Designing a nanobody against dihydrofolate reductase

Target, bacterial dihydrofolate reductase: MRIALIVARADNGVIGVDNQLPWHLPCDLKYFKQVTMGKPVVMGRKTFESIGRPLPGRTNVVVTRNPDWSAPGVRVVTSLEDGLKLARAQADLDGADEVMMIGGATLYREAMPFVDRMYVTQVHASPDGDAFFEAPDASQFAQTSVDHHPADEVSPAHSYETWDRRATH

Starting nanobody, numbered sequentially along the chain: QVQLQESGGGLVQPGGSLRLSCAASGSTFRNYIVGWYRQPPGKQREWVATITGRGITTYADSVKGRFAISRDNAKNTVYLQMNDLKPEDTAVYYCNAFNRFLESWGQGTQVTVSS

Here is the predicted structure of the unmutated complex.
């Protein structure tokens, strides 16, 4: 069972500003949906609140320090480790091959030691922002695929990257 | 999920003006990028204009200088002011709200530009 994260980041590391995307990239929504569909998703409370409802077709696991927080249609845990345990069990039931962490920045940082794979949408822009995701550490992860897309009338240039954790000896 | 309802469509003469509204339900509306799209009779849906949560606007070349998109986050509403309307602007106009996780479409409002 792989532990994966999925993130869109700008060339300067920005992933958001005021809980908003600083770019318009509709094809990344399609990519996000394609990668995550049928897999358990793990997120922080702020990320869930920015979505406003459970993502359909996926078990939604929300990590929050507040044991009294709840929302319809989500599974709530008070630690990342409990969230990953629950999500792995659910992935086995769903026949999925990985669990998906979908943000935000604090959750990504806390989860990094456990991550086997990163799905990175690299947005070729450098907007202002207040939330960040550092570039994958090349000593720990190898880029195993990249798919580049040029800018168009609507969207900036971007690349869909897959990074896999290097085997240890 | 954001639910969207368009209004303000109708019949107008060439050179006239209309203002479309896209009303949203949900406290997260300011976090969404909102776009207007249109589907002319017998054609595919096409992009018209976009406004980000921070108020940055972009327009298709066919409407630049004639249309203006704006938003009022306190009212959870996005507007499309359409000026100098032409027969080729005849279409069903849809609003779309998008973030990385979800997309929502309104049901559409008809705009007809005819003598």
């Amino acid at each position: 069972m792989r532990i994966a994260l999925i993130v869109a980041r700008a060339d300067n590391g920005v992933i958001g500003v005021d809980n908003q995307l600083p770019w318009h990239l509709p094809c990344d929504l399609k990519y996000f949906k394609q990668v995550t569909m049928g897999k358990p998703v793990v997120m922080g409370r702020k990320t869930f609140e920015s979505i406003g409802r459970p993502l359909p077709g996926r078990t939604n696991v929300v990590v929050t320090r507040n044991p009294d927080w709840s929302a319809p249609g989500v599974r709530v845990v008070t630690s990342l480790e409990d969230g990953l345990k629950l999500a792995r069990a659910q992935a086995d039931l769903d026949g999925a091959d990985e669990v998906m962490m979908i943000g935000g920045a604090t959750l990504y940082r806390e989860a990094m030691p456990f991550v086997d794979r990163m799905y990175v949408t690299q947005v070729h822009a450098s907007p202002d922002g207040d939330a960040f995701f550092e570039a994958p550490d090349a000593s720990q992860f190898a880029q195993t695929s990249v798919d580049h897309h040029p800018a168009d009338e609507v969207s900036p240039a971007h690349s869909y990257e897959t990074w896999d954790r290097r085997a240890t000896h | 999920q954001v639910q969207l309802q368009e209004s303000g469509g109708g019949l107008v003469q060439p050179g006239g003006s209309l203002r479309l509204s896209c009303a949203a339900s949900g406290s997260t509306f300011r976090n969404y990028i909102v776009g207007w799209y249109r589907q002319p009779p017998g054609k595919q849906r096409e992009w018209v204009a976009t406004i980000t949560g921070r108020g940055i606007t972009t327009y298709a070349d066919s409407v630049k200088g004639r249309f203006a998109i704006s938003r009022d986050n306190a009212k959870n509403t996005v507007y499309l002011q359409m000026n100098d309307l032409k027969p080729e602007d005849t279409a069903v106009y849809y609003c779309n709200a998008f973030n990385r996780f979800l997309e929502s479409w309104g049901q559409g409002t008809q705009v007809t530009v005819s003598s």

All structures here are computed, as is every verdict on whether binding rises, falls or holds; nothing was measured.

The starting nanobody is the first template. Its Asn31, in CDR1, grazes the target's Asp18, Asn19, Gln20 and Ser50, while its Gly53, in CDR2, grazes target Gln20. What do Asn31Gln and Gly53Gln do together?

Prediction: Binding is reduced. Gln53 packs against target Gln20, but Gln31 remains only loosely in touch with the target. The contacts do not explain the decline, and either substitution could be responsible.

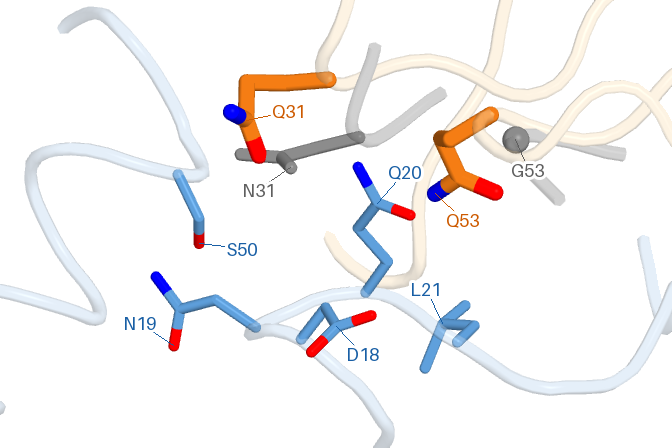
Asn31Gln and Gly53Gln beside target Asp18, Asn19, Gln20 and Ser50, with old side chains gray, new ones orange and target residues blue. These views use one predicted model apiece and draw its polar contacts as dashes; a bond that most other predictions lack is treated as absent in the text.

How does Gly53His fare alone, replacing the glycine that brushes target Gln20?

Prediction: This mutant has reduced binding. His53 rests on target Gln20, and the binder's Phe101 gains contact with target Leu55, but binder Arg54 loses its backbone hydrogen bond to Gln20. A side chain at 53 may crowd the loop or restrict a shape that glycine allows.

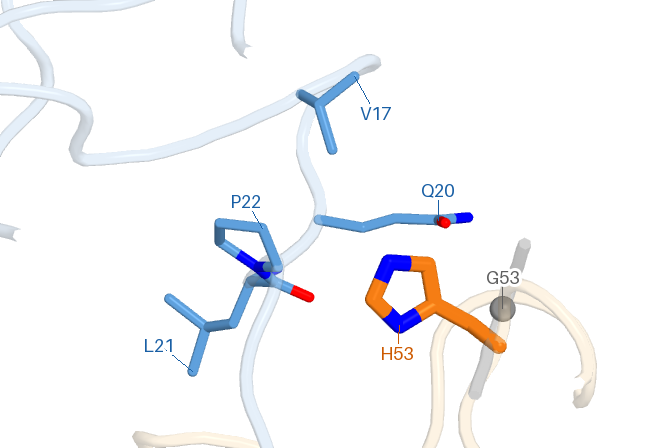
Gly53His with target Val17, Gln20, Leu21 and Pro22.

The binder's Thr58, in CDR2, has no lasting contact with the target, and its Glu103, in CDR3, lies against target Leu29. What follows from Thr58Lys with Glu103Asp?

Prediction: The pair improves binding and joins the template. Lys58 hydrogen-bonds to the backbone of target Glu153 and Val154, while Asp103 keeps the Leu29 contact and forms a salt bridge with target Lys33. Lysine's reach and positive charge plausibly suit that acidic loop, though either substitution could supply the gain.

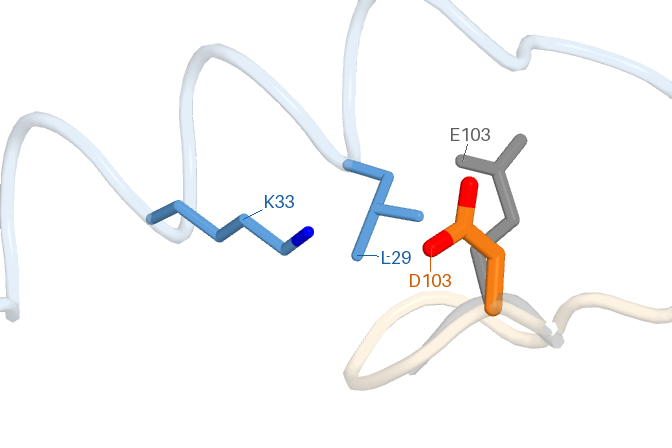
Glu103Asp with target Leu29 and Lys33.

In CDR3, the binder's Asn99 lightly touches target Leu29, Ser50 and Ile51. What is the effect of Asn99Val?

Prediction: Binding is reduced. Val99 only skims target Ser50, and the neighboring binder residue, Arg100, loses its packing on target Val7 and Ala8 and its salt bridge with target Asp28. Asparagine may therefore help hold CDR3 in a shape that seats the arginine.

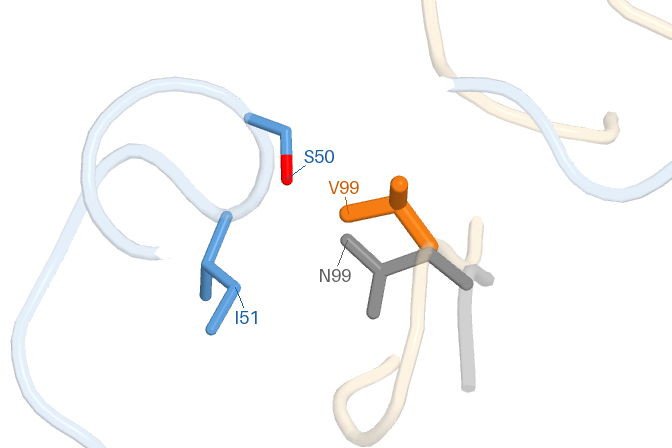
Asn99Val with target Ser50 and Ile51.

The binder's Tyr32, in CDR1, hydrogen-bonds to the backbone of target Ile51. Its Phe101, in CDR3, sits among target Phe32, Thr47, Ile51 and Ile102. How does a mutant with Tyr32Phe and Phe101Asn compare?

Prediction: Binding is greatly reduced, and the complex cannot be modelled reliably enough to describe new contacts. One substitution removes a hydroxyl and the other puts a small polar group where a ring filled a largely hydrophobic pocket. Either could be costly.

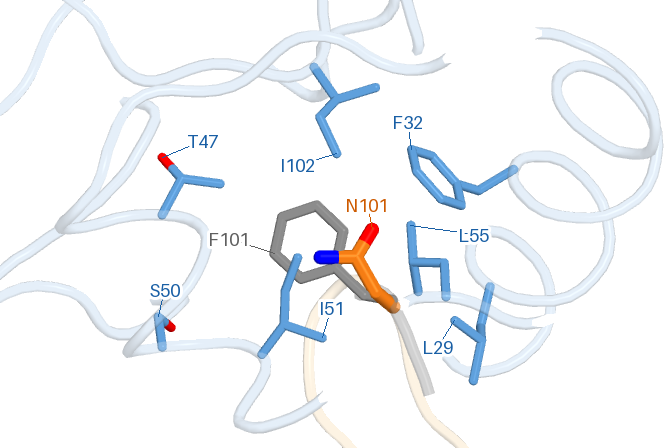
Phe101Asn with target Leu29, Phe32, Thr47, Ile51 and Ile102.

Besides the hydrogen bond from its Tyr32 to target Ile51, the template has Leu102 in CDR3, packed against target Ile51, Arg53 and Leu55. What happens with Tyr32Gly and Leu102Phe?

Prediction: The result is reduced binding. Gly32 loses the hydrogen bond and merely brushes target Gln20, and Phe102 packs only against target Ile51. A rigid ring may fit this surface less well than leucine, but its effect cannot be separated from the loss of the tyrosine.

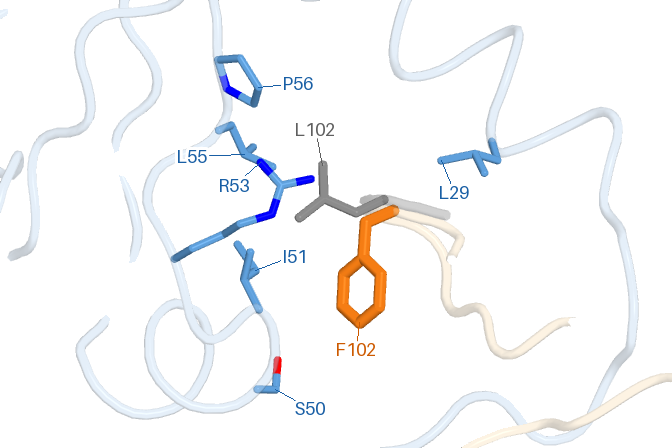
Leu102Phe with target Ile51, Arg53, Leu55 and Pro56.

What does Phe101Tyr do to the binder's ring that lies among target Phe32, Thr47, Ile51 and Ile102?

Prediction: Binding is essentially unchanged, and the template keeps Phe101. Tyrosine preserves the packing and adds a hydrogen bond to the backbone of target Ile102. That bond may only repay the cost of taking a hydroxyl out of water.

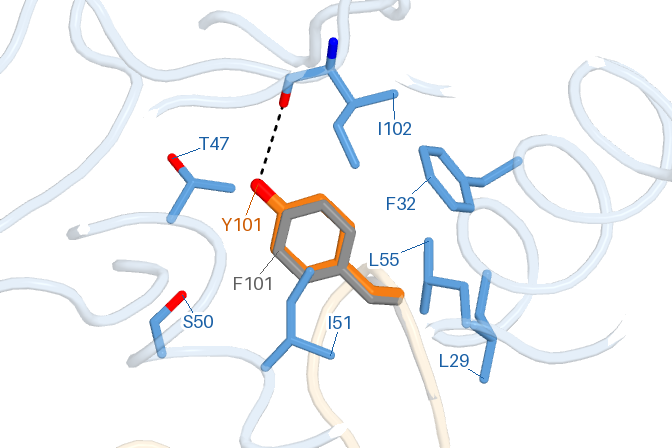
Phe101Tyr with target Phe32, Thr47, Ile51 and Ile102.

The template's Asn31 makes glancing contact with target Asn19, Gln20 and Ser50. How does Asn31Arg affect binding?

Prediction: Binding is about the same, so the substitution is not kept. Arg31 packs against target Asn19 and Gln20 but forms no salt bridge. Restraining such a flexible side chain may offset the closer contact.

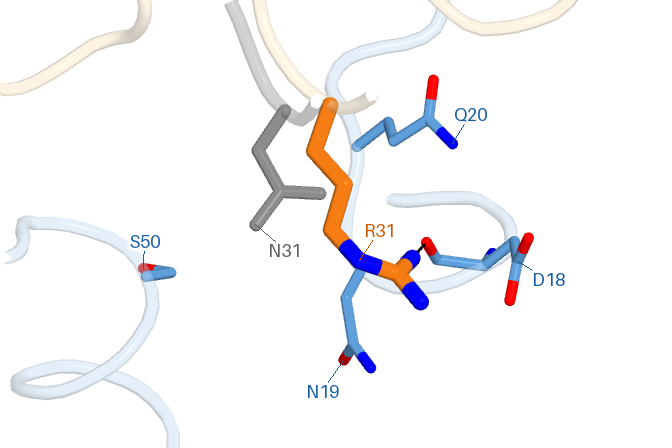
Asn31Arg with target Asp18, Asn19, Gln20 and Ser50.

What about Asn31Tyr, at the same position on the fringe of target Asn19, Gln20 and Ser50?

Prediction: Binding is improved, and this mutant becomes the template. Tyr31 packs against target Asn19 and Ser50, spanning a loop and a helix. Its flat, rigid ring probably covers this polar surface more effectively than the flexible glutamine or arginine.

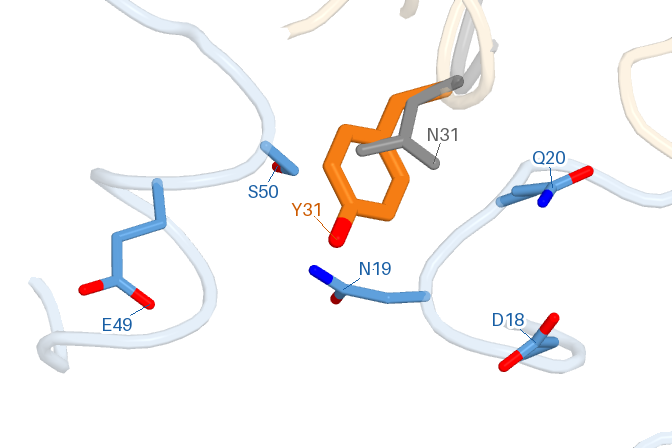
Asn31Tyr with target Asn19, Gln20, Glu49 and Ser50.

In CDR1, the binder's Thr28 rests on target Gly52, and in CDR2 its Gly53 still skims target Gln20. What comes of Thr28Leu with Gly53Arg?

Prediction: Together they reduce binding. Leu28 keeps the contact with target Gly52, while Arg53 packs on target Gln20 and forms a salt bridge with target Asp18. As with histidine at 53, however, binder Arg54 loses its backbone hydrogen bond to Gln20. This again suggests that the loop prefers glycine, although Leu28 may share the blame.

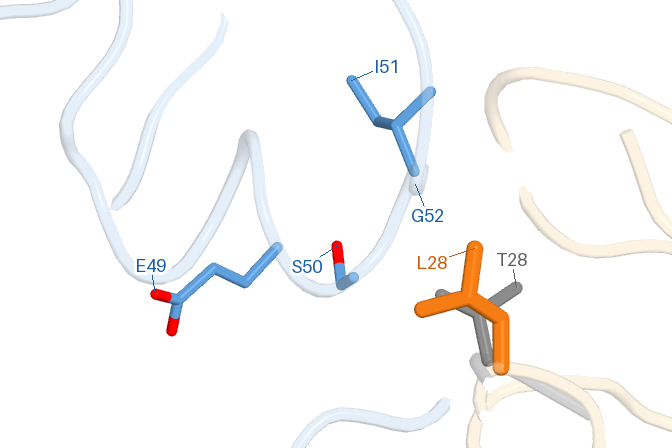
Thr28Leu with target Glu49, Ser50, Ile51 and Gly52.

With the binder's Tyr32 left in place, what does Phe101Asn do in the pocket formed by target Phe32, Thr47, Ile51 and Ile102?

Prediction: Binding is sharply reduced. Asn101 packs against target Phe32, Ile51 and Leu55 but no longer against Thr47 or Ile102. It probably underfills the pocket and buries an amide without a partner. This substitution could by itself account for the steep decline seen when it accompanied Tyr32Phe.

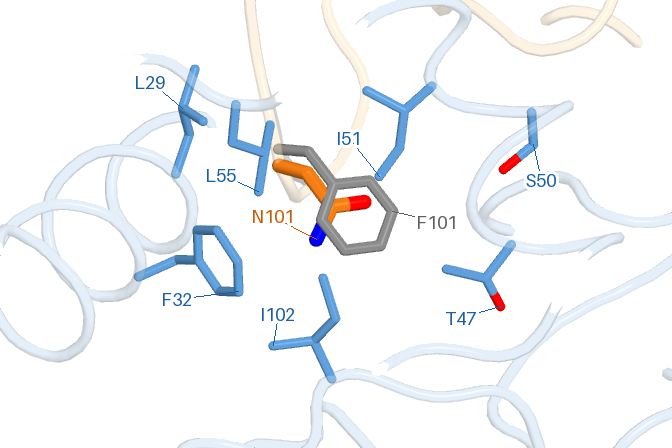
Phe101Asn with target Phe32, Thr47, Ile51, Leu55 and Ile102.

The binder's Thr28 lies on target Gly52, and its Phe98, in CDR3, lies on target His24 and Pro26. How do Thr28Ala and Phe98Asp change matters?

Prediction: Binding is improved, and both enter the template. Ala28 only grazes the target from Glu49 to Gly52, while Asp98 hydrogen-bonds to target His24. Elsewhere, binder Tyr31, Tyr32 and Arg100 gain packing on target Gln20, Ile51 and Asp28, respectively. Binder Thr50 loses a hydrogen bond to His24, and Arg100 comes away from target Leu21. The smaller side chains may let the loops settle closer, and a carboxylate suits histidine, but neither substitution can be credited alone.

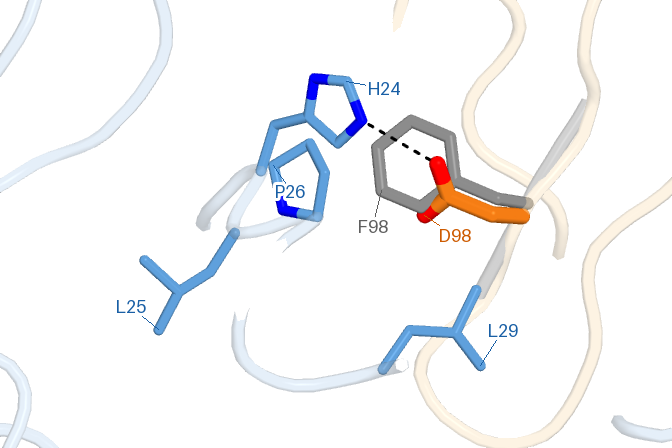
Phe98Asp with target His24, Leu25, Pro26 and Leu29.

The template's Lys58 hydrogen-bonds to the backbone of target Glu153 and Val154. Its Arg100 packs on target Val7, Ala8 and Asp28 and forms a salt bridge with that aspartate. What is the outcome of Lys58Asn with Arg100Phe?

Prediction: This mutant shows greatly reduced binding. Asn58 scarcely reaches its former partners, and binder Tyr31 loses its packing on target Gln20. Phe100 packs widely, against target Ile6, Val7, Ala8, Leu21, Asp28 and Phe32, but cannot form the salt bridge. Covering Asp28 without a countercharge is probably costly, though the lost lysine bonds may matter too.

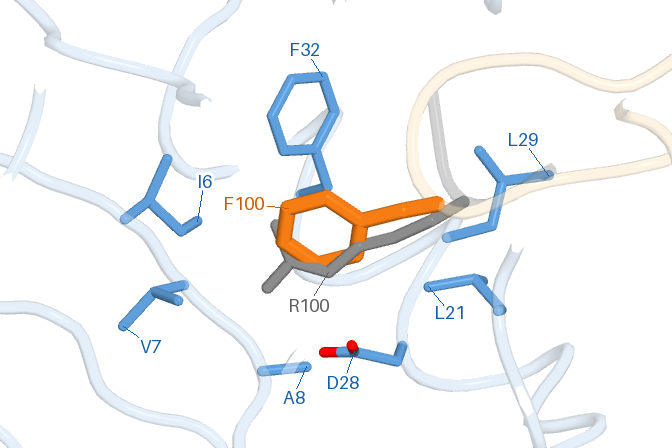
Arg100Phe with target Val7, Ala8, Leu21, Asp28 and Phe32.

In the current template, Asn99 hydrogen-bonds to the backbone of target Ser50. What does Asn99Asp do?

Prediction: Binding is much reduced. Asp99 only brushes target Leu21, Ser50 and Ile51, and binder Tyr32 loses its packing on Ile51. Aspartate has nearly asparagine's shape but, like valine, lacks a side-chain hydrogen-bond donor. The amide seems to help position the loops, and a negative charge may add a further penalty.

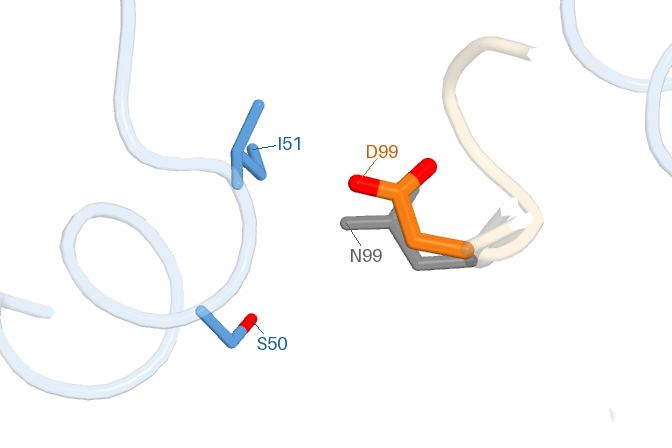
Asn99Asp with target Ser50 and Ile51.

The binder's Ile33, in CDR1, packs against target His24, and its Phe101 contacts target Phe32, Thr47, Ile51 and Ile102. How does Ile33Pro with Phe101Trp perform?

Prediction: The pair reduces binding severely. Pro33 still meets target His24, but binder Asp98 loses its hydrogen bond to that residue. Trp101 keeps the pocket contacts except for target Ile102. Proline may distort the backbone, tryptophan may be too large to sit as deeply, or both.

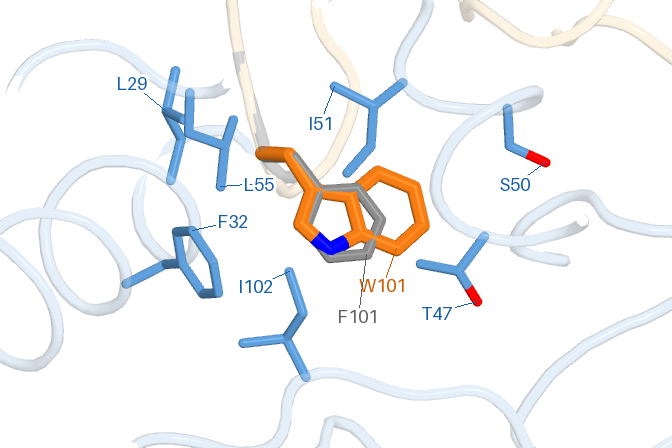
Phe101Trp with target Phe32, Thr47, Ile51 and Ile102.

The best design carries Thr28Ala, Asn31Tyr, Thr58Lys, Phe98Asp and Glu103Asp. Its predicted binding is greatly improved over the start, and its interface is modelled with confidence.

Final nanobody: QVQLQESGGGLVQPGGSLRLSCAASGSAFRYYIVGWYRQPPGKQREWVATITGRGITKYADSVKGRFAISRDNAKNTVYLQMNDLKPEDTAVYYCNADNRFLDSWGQGTQVTVSS

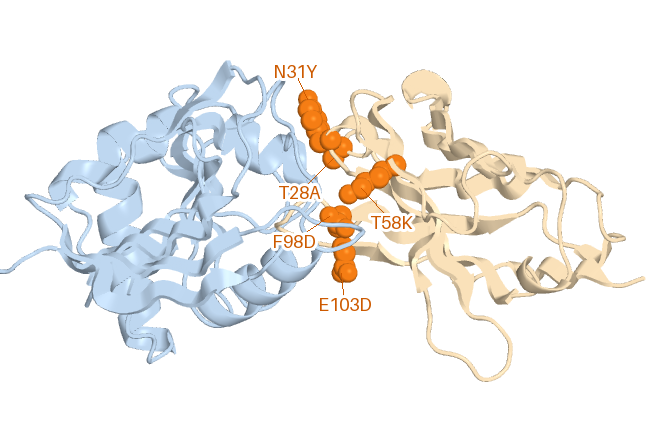
The final complex, with the target pale blue, the binder pale orange and side chains that differ from the start as orange spheres.

Against this target, the predictions favor a CDR3 that combines a charged anchor with hydrophobic packing. At binder position 101, phenylalanine or tyrosine fills the pocket at target Phe32, Thr47, Ile51 and Ile102. Beside it, the binder's Asn99 offers an amide to the backbone of target Ser50, its Arg100 pairs with target Asp28, and its Leu102 covers target Ile51, Arg53 and Leu55.

Around this core, they favor tyrosine at binder position 31, against target Asn19, Gln20 and Ser50, and glycine at 53, next to the binder's Arg54 and its salt bridge with target Asp18. The best design also keeps Tyr32 bonded to the backbone of target Ile51, and Ile33 against target His24. Lysine at binder 58 with aspartate at 103, and alanine at 28 with aspartate at 98, are supported only as pairs.

The predictions argue against a small polar residue at binder 101, valine or aspartate at 99, and bulky side chains at 53. With less certainty, since these came only in combinations, they disfavor losing Tyr32, Lys58 or Arg100, or introducing Pro33, Trp101 or Phe102. Extra contacts do not reliably improve predicted binding, especially when they come at the expense of an existing hydrogen bond or salt bridge.